The surface this minibinder covers is a patch of helices and short loops on a bacterial Sel1 repeat family protein, where acidic side chains lie among histidines, tryptophans and a tyrosine.

Target sequence: MSSPEQSGPSTKQWLEALSLADNGDWTEAHELVQAGNDPAAFWIHANLHREEGDHGNAGYWYQRAGQDPREGDLREERDEIRKSLQD

Starting binder, 65 residues long: QSNLSPKERAKRIARILRAVRRSGNEPLLAEIERMVAEGASLAEIHEYMNIYREQYPDQPFPPPD

The two are predicted to dock like this:
């Protein structure tokens, strides 16, 4: 059984962005993921725009992340992203 | 969200206004500025912008960011 990819510099950064989002630090989380160019960063980016109600932006970033647009609990989605980044 | 700190609200409004201003859509900018002055929530501002894009697809609009 192969382990999920272990934490790297980008993974730590995305986990930090998820923590910022959970704490209501939307702008800092958004700034962090804007520098990203991988599916996890795009997925967090989409979640942030869904949280603010910017459905056009959210849709764009879901597409780049390779994720269907989500509905429902924002924190549950962030937990799903978190699991995709860890073991 | 409705419980934003005043500082966080100010940052997010500034981001929206800068993006709209860069788009060159002056009527949209004026309306967003009026909504801010009247105390509209960020949710209300985004709802307006969502509807505006649907109603005026040929008008300049901020790109995804």
């Amino acid at each position: 059984m192969s382990s999920p990819e272990q934490s790297g510099p980008s993974t730590k950064q995305w986990l930090e962005a998820l923590s910022l989002a959970d704490n209501g630090d939307w702008t800092e989380a958004h700034e962090l993921v804007q520098a990203g160019n991988d599916p996890a960063a795009f997925w967090i980016h989409a979640n942030l725009h869904r949280e603010e109600g910017d459905h056009g932006n959210a849709g764009y970033w879901y597409q780049r992340a390779g994720q269907d647009p989500r509905e429902g609990d924002l924190r549950e989605e962030r937990d799903e992203i978190r699991k995709s980044l860890q073991d | 969200q409705s419980n934003l700190s005043p500082k966080e609200r100010a940052k997010r409004i500034a981001r929206i206004l800068r993006a709209v201003r860069r788009s060159g859509n002056e009527p949209l900018l004026a309306e967003i500025e009026r909504m801010v002055a009247e105390g509209a929530s960020l949710a209300e501002i985004h709802e307006y912008m969502n509807i505006y894009r649907e109603q005026y697809p040929d008008q300049p609009f901020p790109p995804p960011d």

The binder's first helix lies against target W26, T27 and H30, its third helix meets the target stretch from E52 to D54, and its tail reaches target N57 and Y60. Every structure and every shift in binding described here is computed, with nothing measured in an experiment. Each variant is built on the running best and compared with it. Changed residues always belong to the binder, and the partners they touch to the target.

## Positions 11 and 46

What happens with K11→R in helix 1, where lysine rests against target T27, and H46→N in helix 3, where histidine hydrogen-bonds to target E52 and lies along E52, G53 and D54?

The pair is predicted to weaken binding and is dropped. R11 adds a salt bridge to target E28, but binder E8 now sits near that same negative charge. N46 makes only a hydrogen bond to the E52 backbone, so repulsion and lost packing may both contribute.

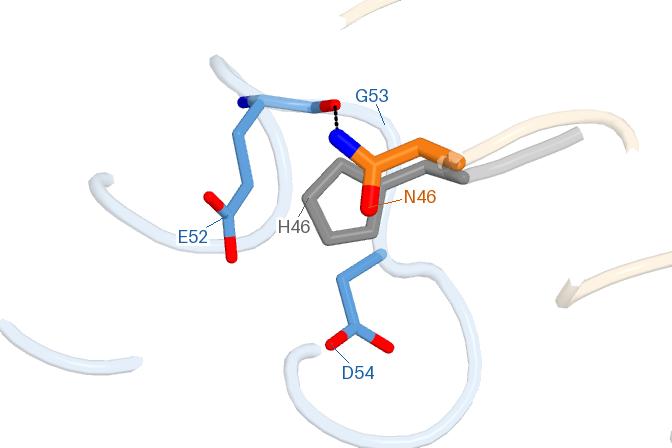
H46→N beside target E52, G53 and D54, with the old side chain in gray, the new one in orange and target residues in blue. Only one of the repeated predictions is pictured each time, with dashes for its possible hydrogen bonds; the text follows the consensus of the predictions, so the two can differ.

## Positions 43 and 46

How does H46→N, again replacing the histidine along target E52 to D54, fare with A43→V, at a helix 3 alanine with no stable contact?

This variant is less likely to bind, by the model. V43 grazes target E52, while N46 bonds to that residue's backbone and touches G53 and D54. Asparagine probably cannot match the fit of the histidine ring against E52.

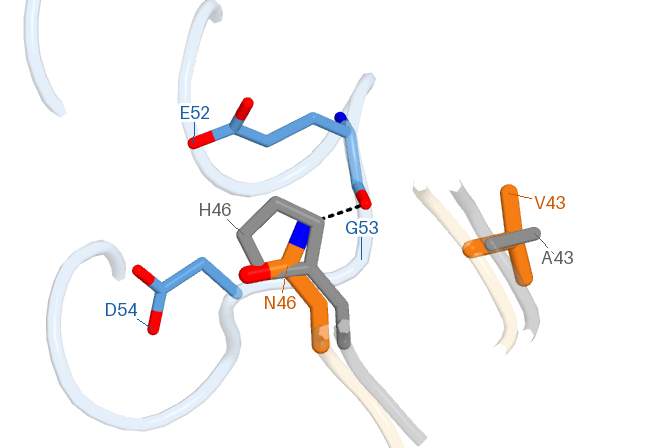
H46→N and A43→V with target E52, G53 and D54.

## Positions 23 and 46

And if the same H46→N comes with S23→A, at a helix 1 serine that has no lasting target partner?

The combination is predicted to be deleterious. A23 makes no contact either, and N46 behaves as in the previous variant. The shared histidine replacement is the likeliest cause of all three setbacks, although it has not been tested alone.

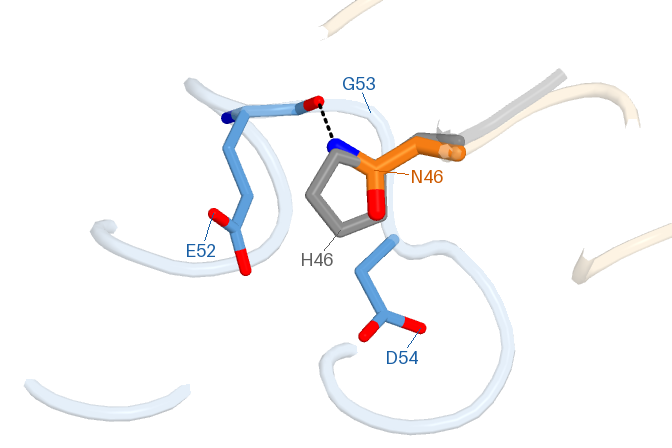
H46→N next to target E52, G53 and D54.

## Positions 55 and 65

Binder Q55, in helix 3, has no steady partner. The last residue, D65, hydrogen-bonds through its backbone to target H30, Q34, H45 and N57, and through its side chain to N57. What do Q55→E and D65→N do?

They are predicted to weaken binding. E55 stays unengaged, while N65 trades the backbone bond to Q34 for one to target H49 and loses the side-chain bond to N57. A neutral amide may suit this polar site less well than a carboxylate.

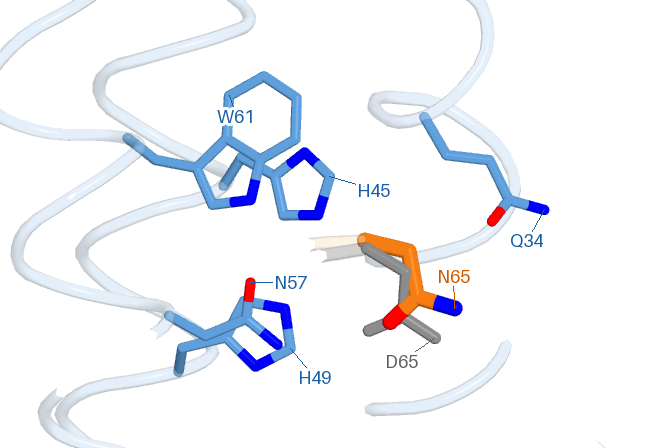
D65→N among target Q34, H45, H49, N57 and W61.

## Positions 11, 12 and 46

Binder K11 touches target T27, R12 leans on W26 and forms a salt bridge with E52, and H46 covers E52 to D54. What comes of K11→S, R12→K and H46→R?

By the model, this variant is far less likely to bind. It cannot be placed reliably on the target, so there are no new contacts to explain the result.

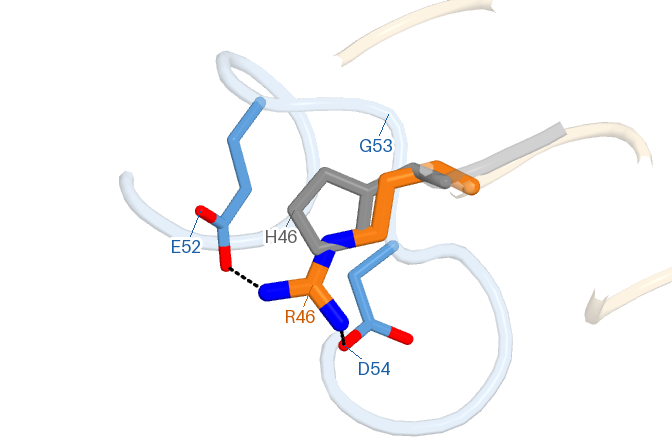
H46→R with target E52, G53 and D54.

## Positions 8 and 64

E8, in helix 1, hydrogen-bonds to the backbone and side chain of target T27, and P64, in the tail, rests on target Y60. How do the hydrophobic changes E8→I and P64→F fare?

Together they are predicted to be deleterious. F64 spreads across target G56, N57 and Y60, but I8 loses hold of T27. The broader tail contact apparently does not repay the missing hydrogen bonds, and giving up proline may also loosen the tail.

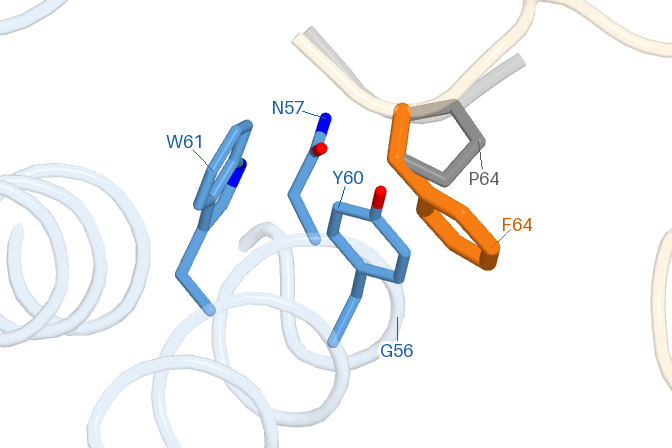
P64→F beside target G56, N57, Y60 and W61.

## Positions 11 and 64

What if K11→T and P64→T put threonine in place of both the lysine on target T27 and the proline on target Y60?

Binding is predicted to weaken sharply. T11 still touches T27, and T64 touches both N57 and Y60, so the contacts do not explain the drop. Threonine is a poor helix former and lacks proline's rigidity, which could affect the binder's own shape.

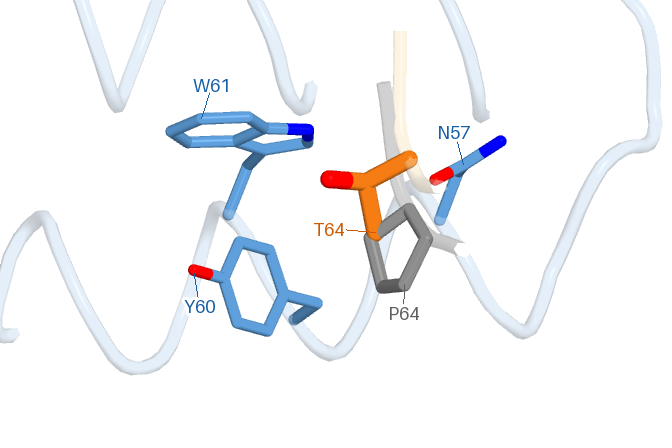
P64→T near target N57, Y60 and W61.

## Positions 8, 15 and 65

In helix 1, R15 lies against target W26 and H30, hydrogen-bonds to H30 and pairs with the charge of E52. What follows from R15→S, together with E8→Y at the T27 contact and D65→Y in the tail's hydrogen-bond network?

The variant is much less likely to bind, by the model, and no dependable bound arrangement emerges. Disturbing several polar anchors at once is a plausible cause. The starting design remains the running best.

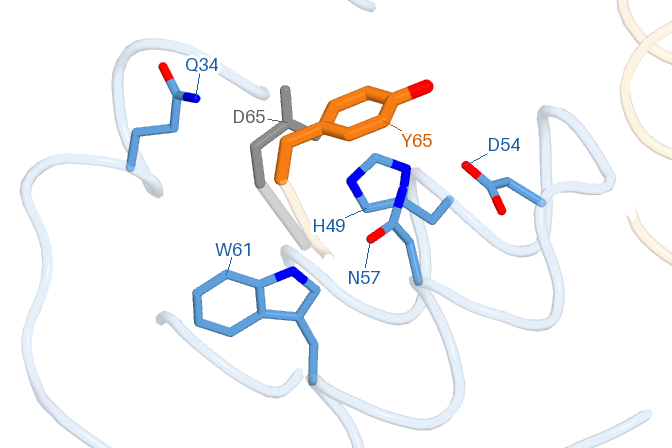
D65→Y with target Q34, H49, D54, N57 and W61.

## Positions 42 and 61

Neither L42 in helix 3 nor F61 in the tail touches the target consistently. What is the effect of L42→V and F61→W?

The pair is predicted to strengthen binding, and this variant becomes the running best. V42 only brushes target E52, and the binder's new W61 has no steady partner, so the contacts offer little explanation. Either change might help the binder settle into a suitable shape.

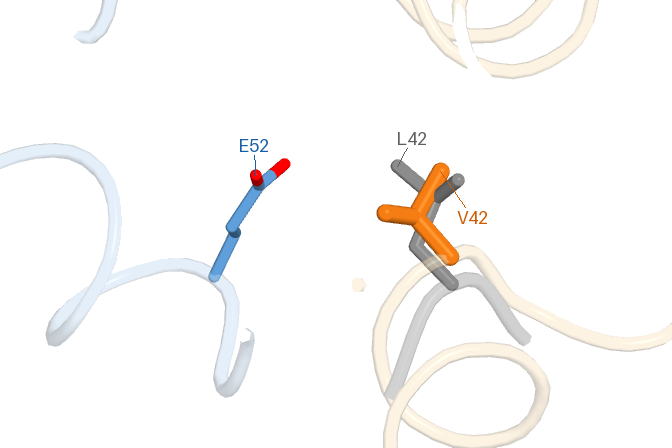
L42→V beside target E52.

## Positions 4, 11 and 43

Binder L4, in the opening loop, has no regular contact, K11 rests on target T27, and A43 now grazes target E52. Where do L4→I, K11→R and A43→V lead?

They are predicted to be beneficial, and all three are carried forward. I4 remains unengaged, R11 keeps the T27 contact, and V43 sits more fully against E52, perhaps filling space that alanine leaves open. No single change can claim the gain, but K11→R and A43→V both appear in earlier losses with H46→N, which adds to the suspicion on that asparagine.

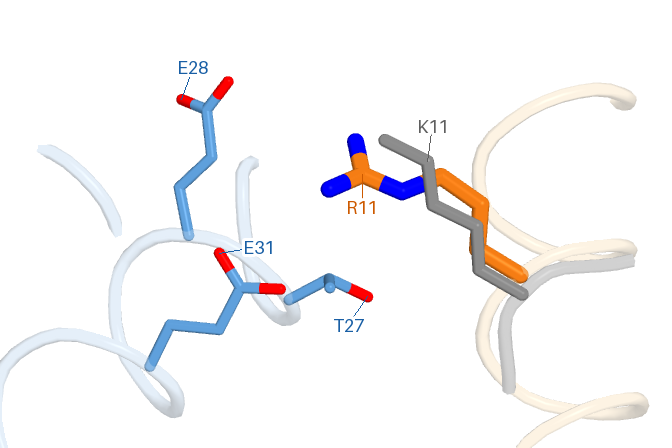
K11→R near target T27, E28 and E31.

## Positions 8 and 12

Binder E8 now hydrogen-bonds to the backbone of target W26 as well as to T27, while R12 spans W26 and E52. What happens with E8→L and R12→E?

Predicted binding is far weaker, and the binder finds no convincing position. Leucine's side chain cannot make hydrogen bonds, and the charge reversal would face target E52 with another acid, so both changes could be costly.

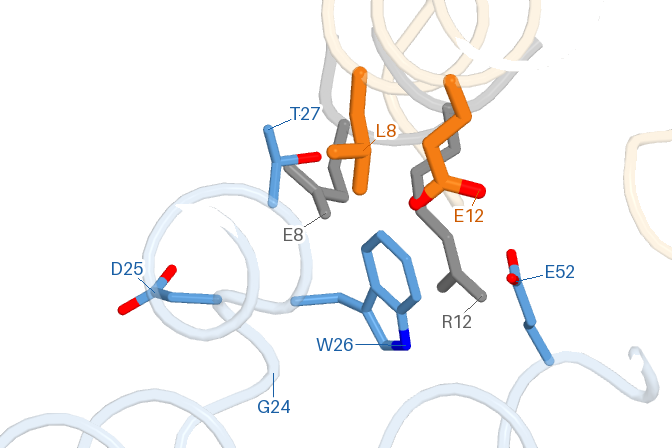
R12→E and E8→L with target G24, D25, W26, T27 and E52.

## Positions 12 and 65

How about R12→I, at the arginine bridging target W26 and E52, with D65→T, at the aspartate whose side chain bonds to target N57?

These changes are predicted to be strongly deleterious. I12 still touches W26 and T65 keeps the backbone bonds, but the salt bridge and the side-chain bond are gone. Binder V43 and N50 also lose their packing against target E52 and H55, respectively. New contacts from binder N3 and I4 suggest a shifted fit that fails to compensate.

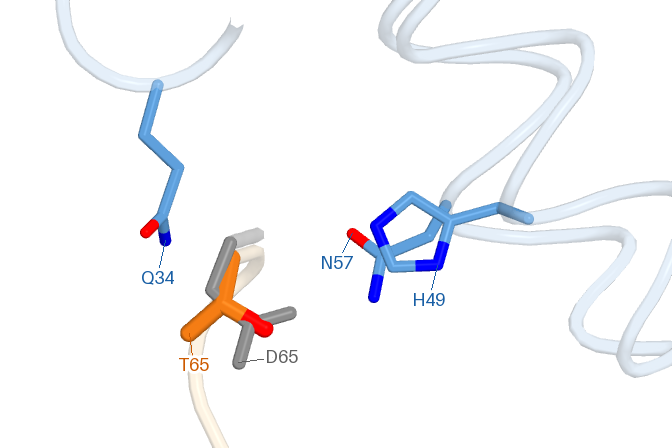
D65→T beside target Q34, H49 and N57.

## Positions 50 and 64

N50, in helix 3, hydrogen-bonds to the backbone of target G53 and touches H55, while P64 sits on target Y60. What do N50→K and P64→V bring?

The result is less likely to bind, by the model. K50 holds neither partner. V64 retains Y60, but the backbone of binder D65 switches from target Q34 to H49. Losing the short amide's bond to G53 is a plausible cost, as is the altered tail.

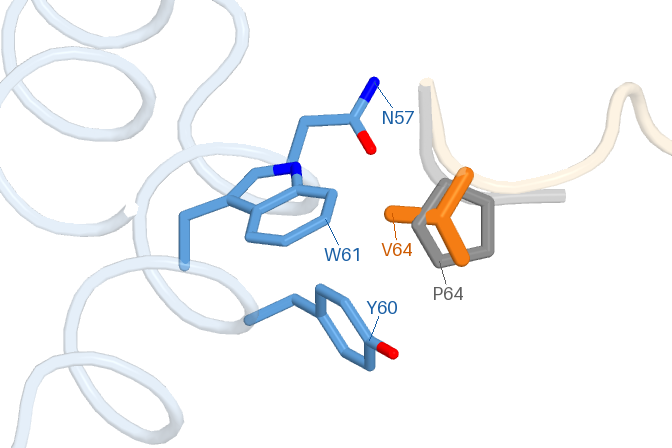
P64→V near target N57, Y60 and W61.

## Positions 12, 50 and 65

What about the polar exchanges R12→Q, N50→D and D65→E, at the residues that meet target W26 and E52, G53 and H55, and the site around N57, respectively?

They are predicted to weaken binding. Q12 keeps W26 without the salt bridge, D50 merely skims H55, and E65 loses the backbone bond to target H30 and the side-chain bond to N57. Binder V43 also slips off E52. Charge and reach both seem to matter, even among similar side chains.

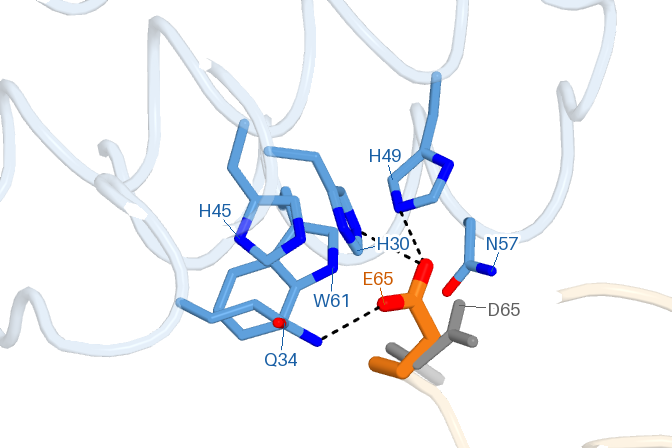
D65→E among target H30, Q34, H45, H49, N57 and W61.

## Positions 8 and 15

In the running best, E8 bonds to target W26 and T27, while R15 has only light contact with W26 and H30. How do E8→H and R15→S turn out?

A large loss of binding is predicted. H8 hydrogen-bonds to target T27 and E28 and touches D25, but drops the W26 backbone bond, and S15 has no stable partner. Binder N3 and I4 again gain contacts. These exchanges do not readily explain so large a drop, and R15's positive charge may matter more than its light touch suggests.

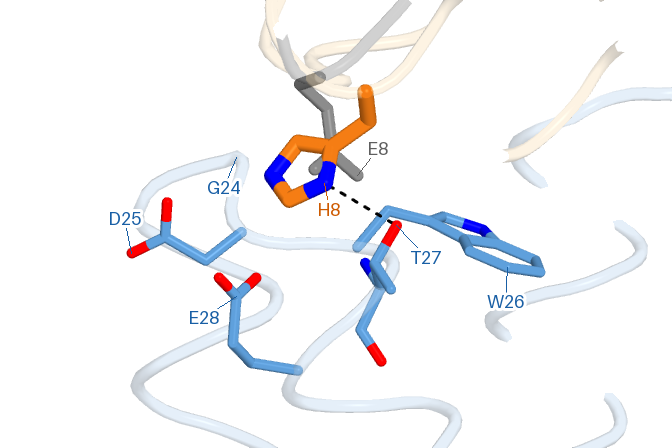
E8→H with target G24, D25, W26, T27 and E28.

## Positions 43, 46 and 50

Along helix 3, V43 touches target E52, H46 covers E52 to D54, and N50 meets G53 and H55. What results from V43→N, H46→K and N50→Y?

By the model, binding becomes far less likely, although the contacts look attractive. N43 bonds to the backbone of target E51 and E52, K46 forms salt bridges with E52 and D54, and binder E47 gains a bond to H55. Y50 keeps H55 but loses the G53 bond. Perhaps the new polar pairs do not repay the cost of shedding water, or the original shapes fit better.

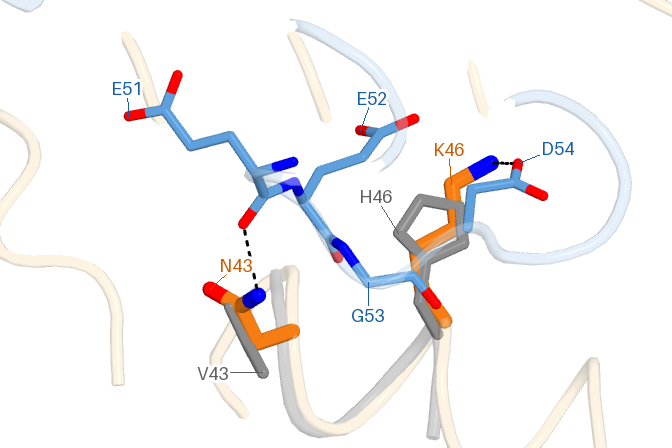
H46→K and V43→N beside target E51, E52, G53 and D54.

## Positions 19 and 23

A19 and S23, both in helix 1, make no lasting contact with the target. What do A19→K and S23→A do?

This variant is more likely to bind, by the model, and becomes the running best. K19 forms a salt bridge with target D54, while A23 stays unengaged. The lysine is the likelier contributor, since it adds a complementary charge without replacing an existing contact, but it is not tested alone.

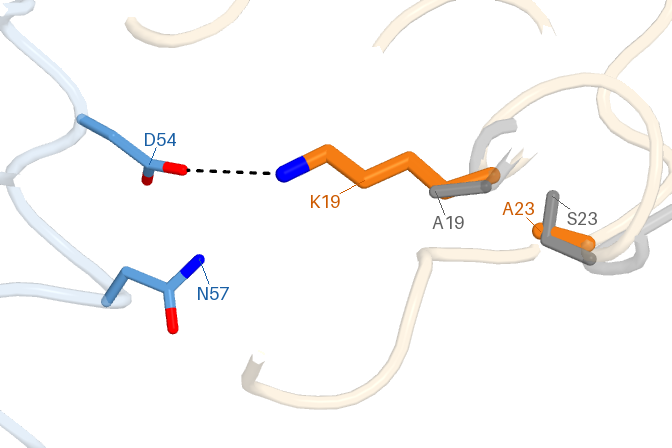
A19→K and S23→A with target D54 and N57.

## What this target wants

The best design overall carries L4→I, K11→R, A19→K, S23→A, L42→V, A43→V and F61→W. By the model it is far more likely to bind than the start, and its interface is predicted with confidence.

Final sequence: QSNISPKERARRIARILRKVRRAGNEPLLAEIERMVAEGASVVEIHEYMNIYREQYPDQPWPPPD

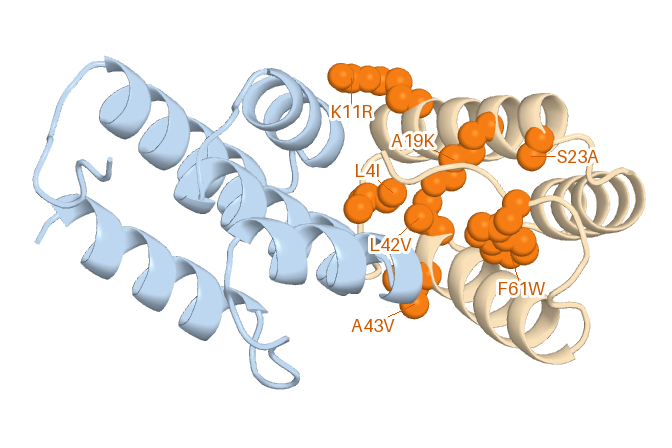
The whole final complex, with the target in pale blue, the binder in pale orange and side chains that differ from the start as orange spheres.

In helix 1, the predictions favor glutamate at position 8 to hydrogen-bond with target W26 and T27, and a long basic side chain at 11 to lie against T27. They favor arginines at 12 and 15, which rest on W26 while reaching E52 and H30, respectively, and lysine at 19 to pair with D54.

In helix 3, they favor a close fit to the target's E52 to H55 stretch: a small hydrophobic valine at 43, a histidine ring at 46 and asparagine's short amide at 50. In the tail, they favor proline at 64 against target Y60 and a terminal aspartate that bonds through both backbone and side chain.

Because the changes come in groups, these individual preferences are inferences. Still, every variant that replaces binder E8, R12, R15, H46, N50, P64 or D65 is predicted to bind less well, even when it gains contacts. The predictions favor leaving that framework intact, avoiding hydrophobic replacements for its polar anchors, and building on positions around it that touch the target lightly or not at all.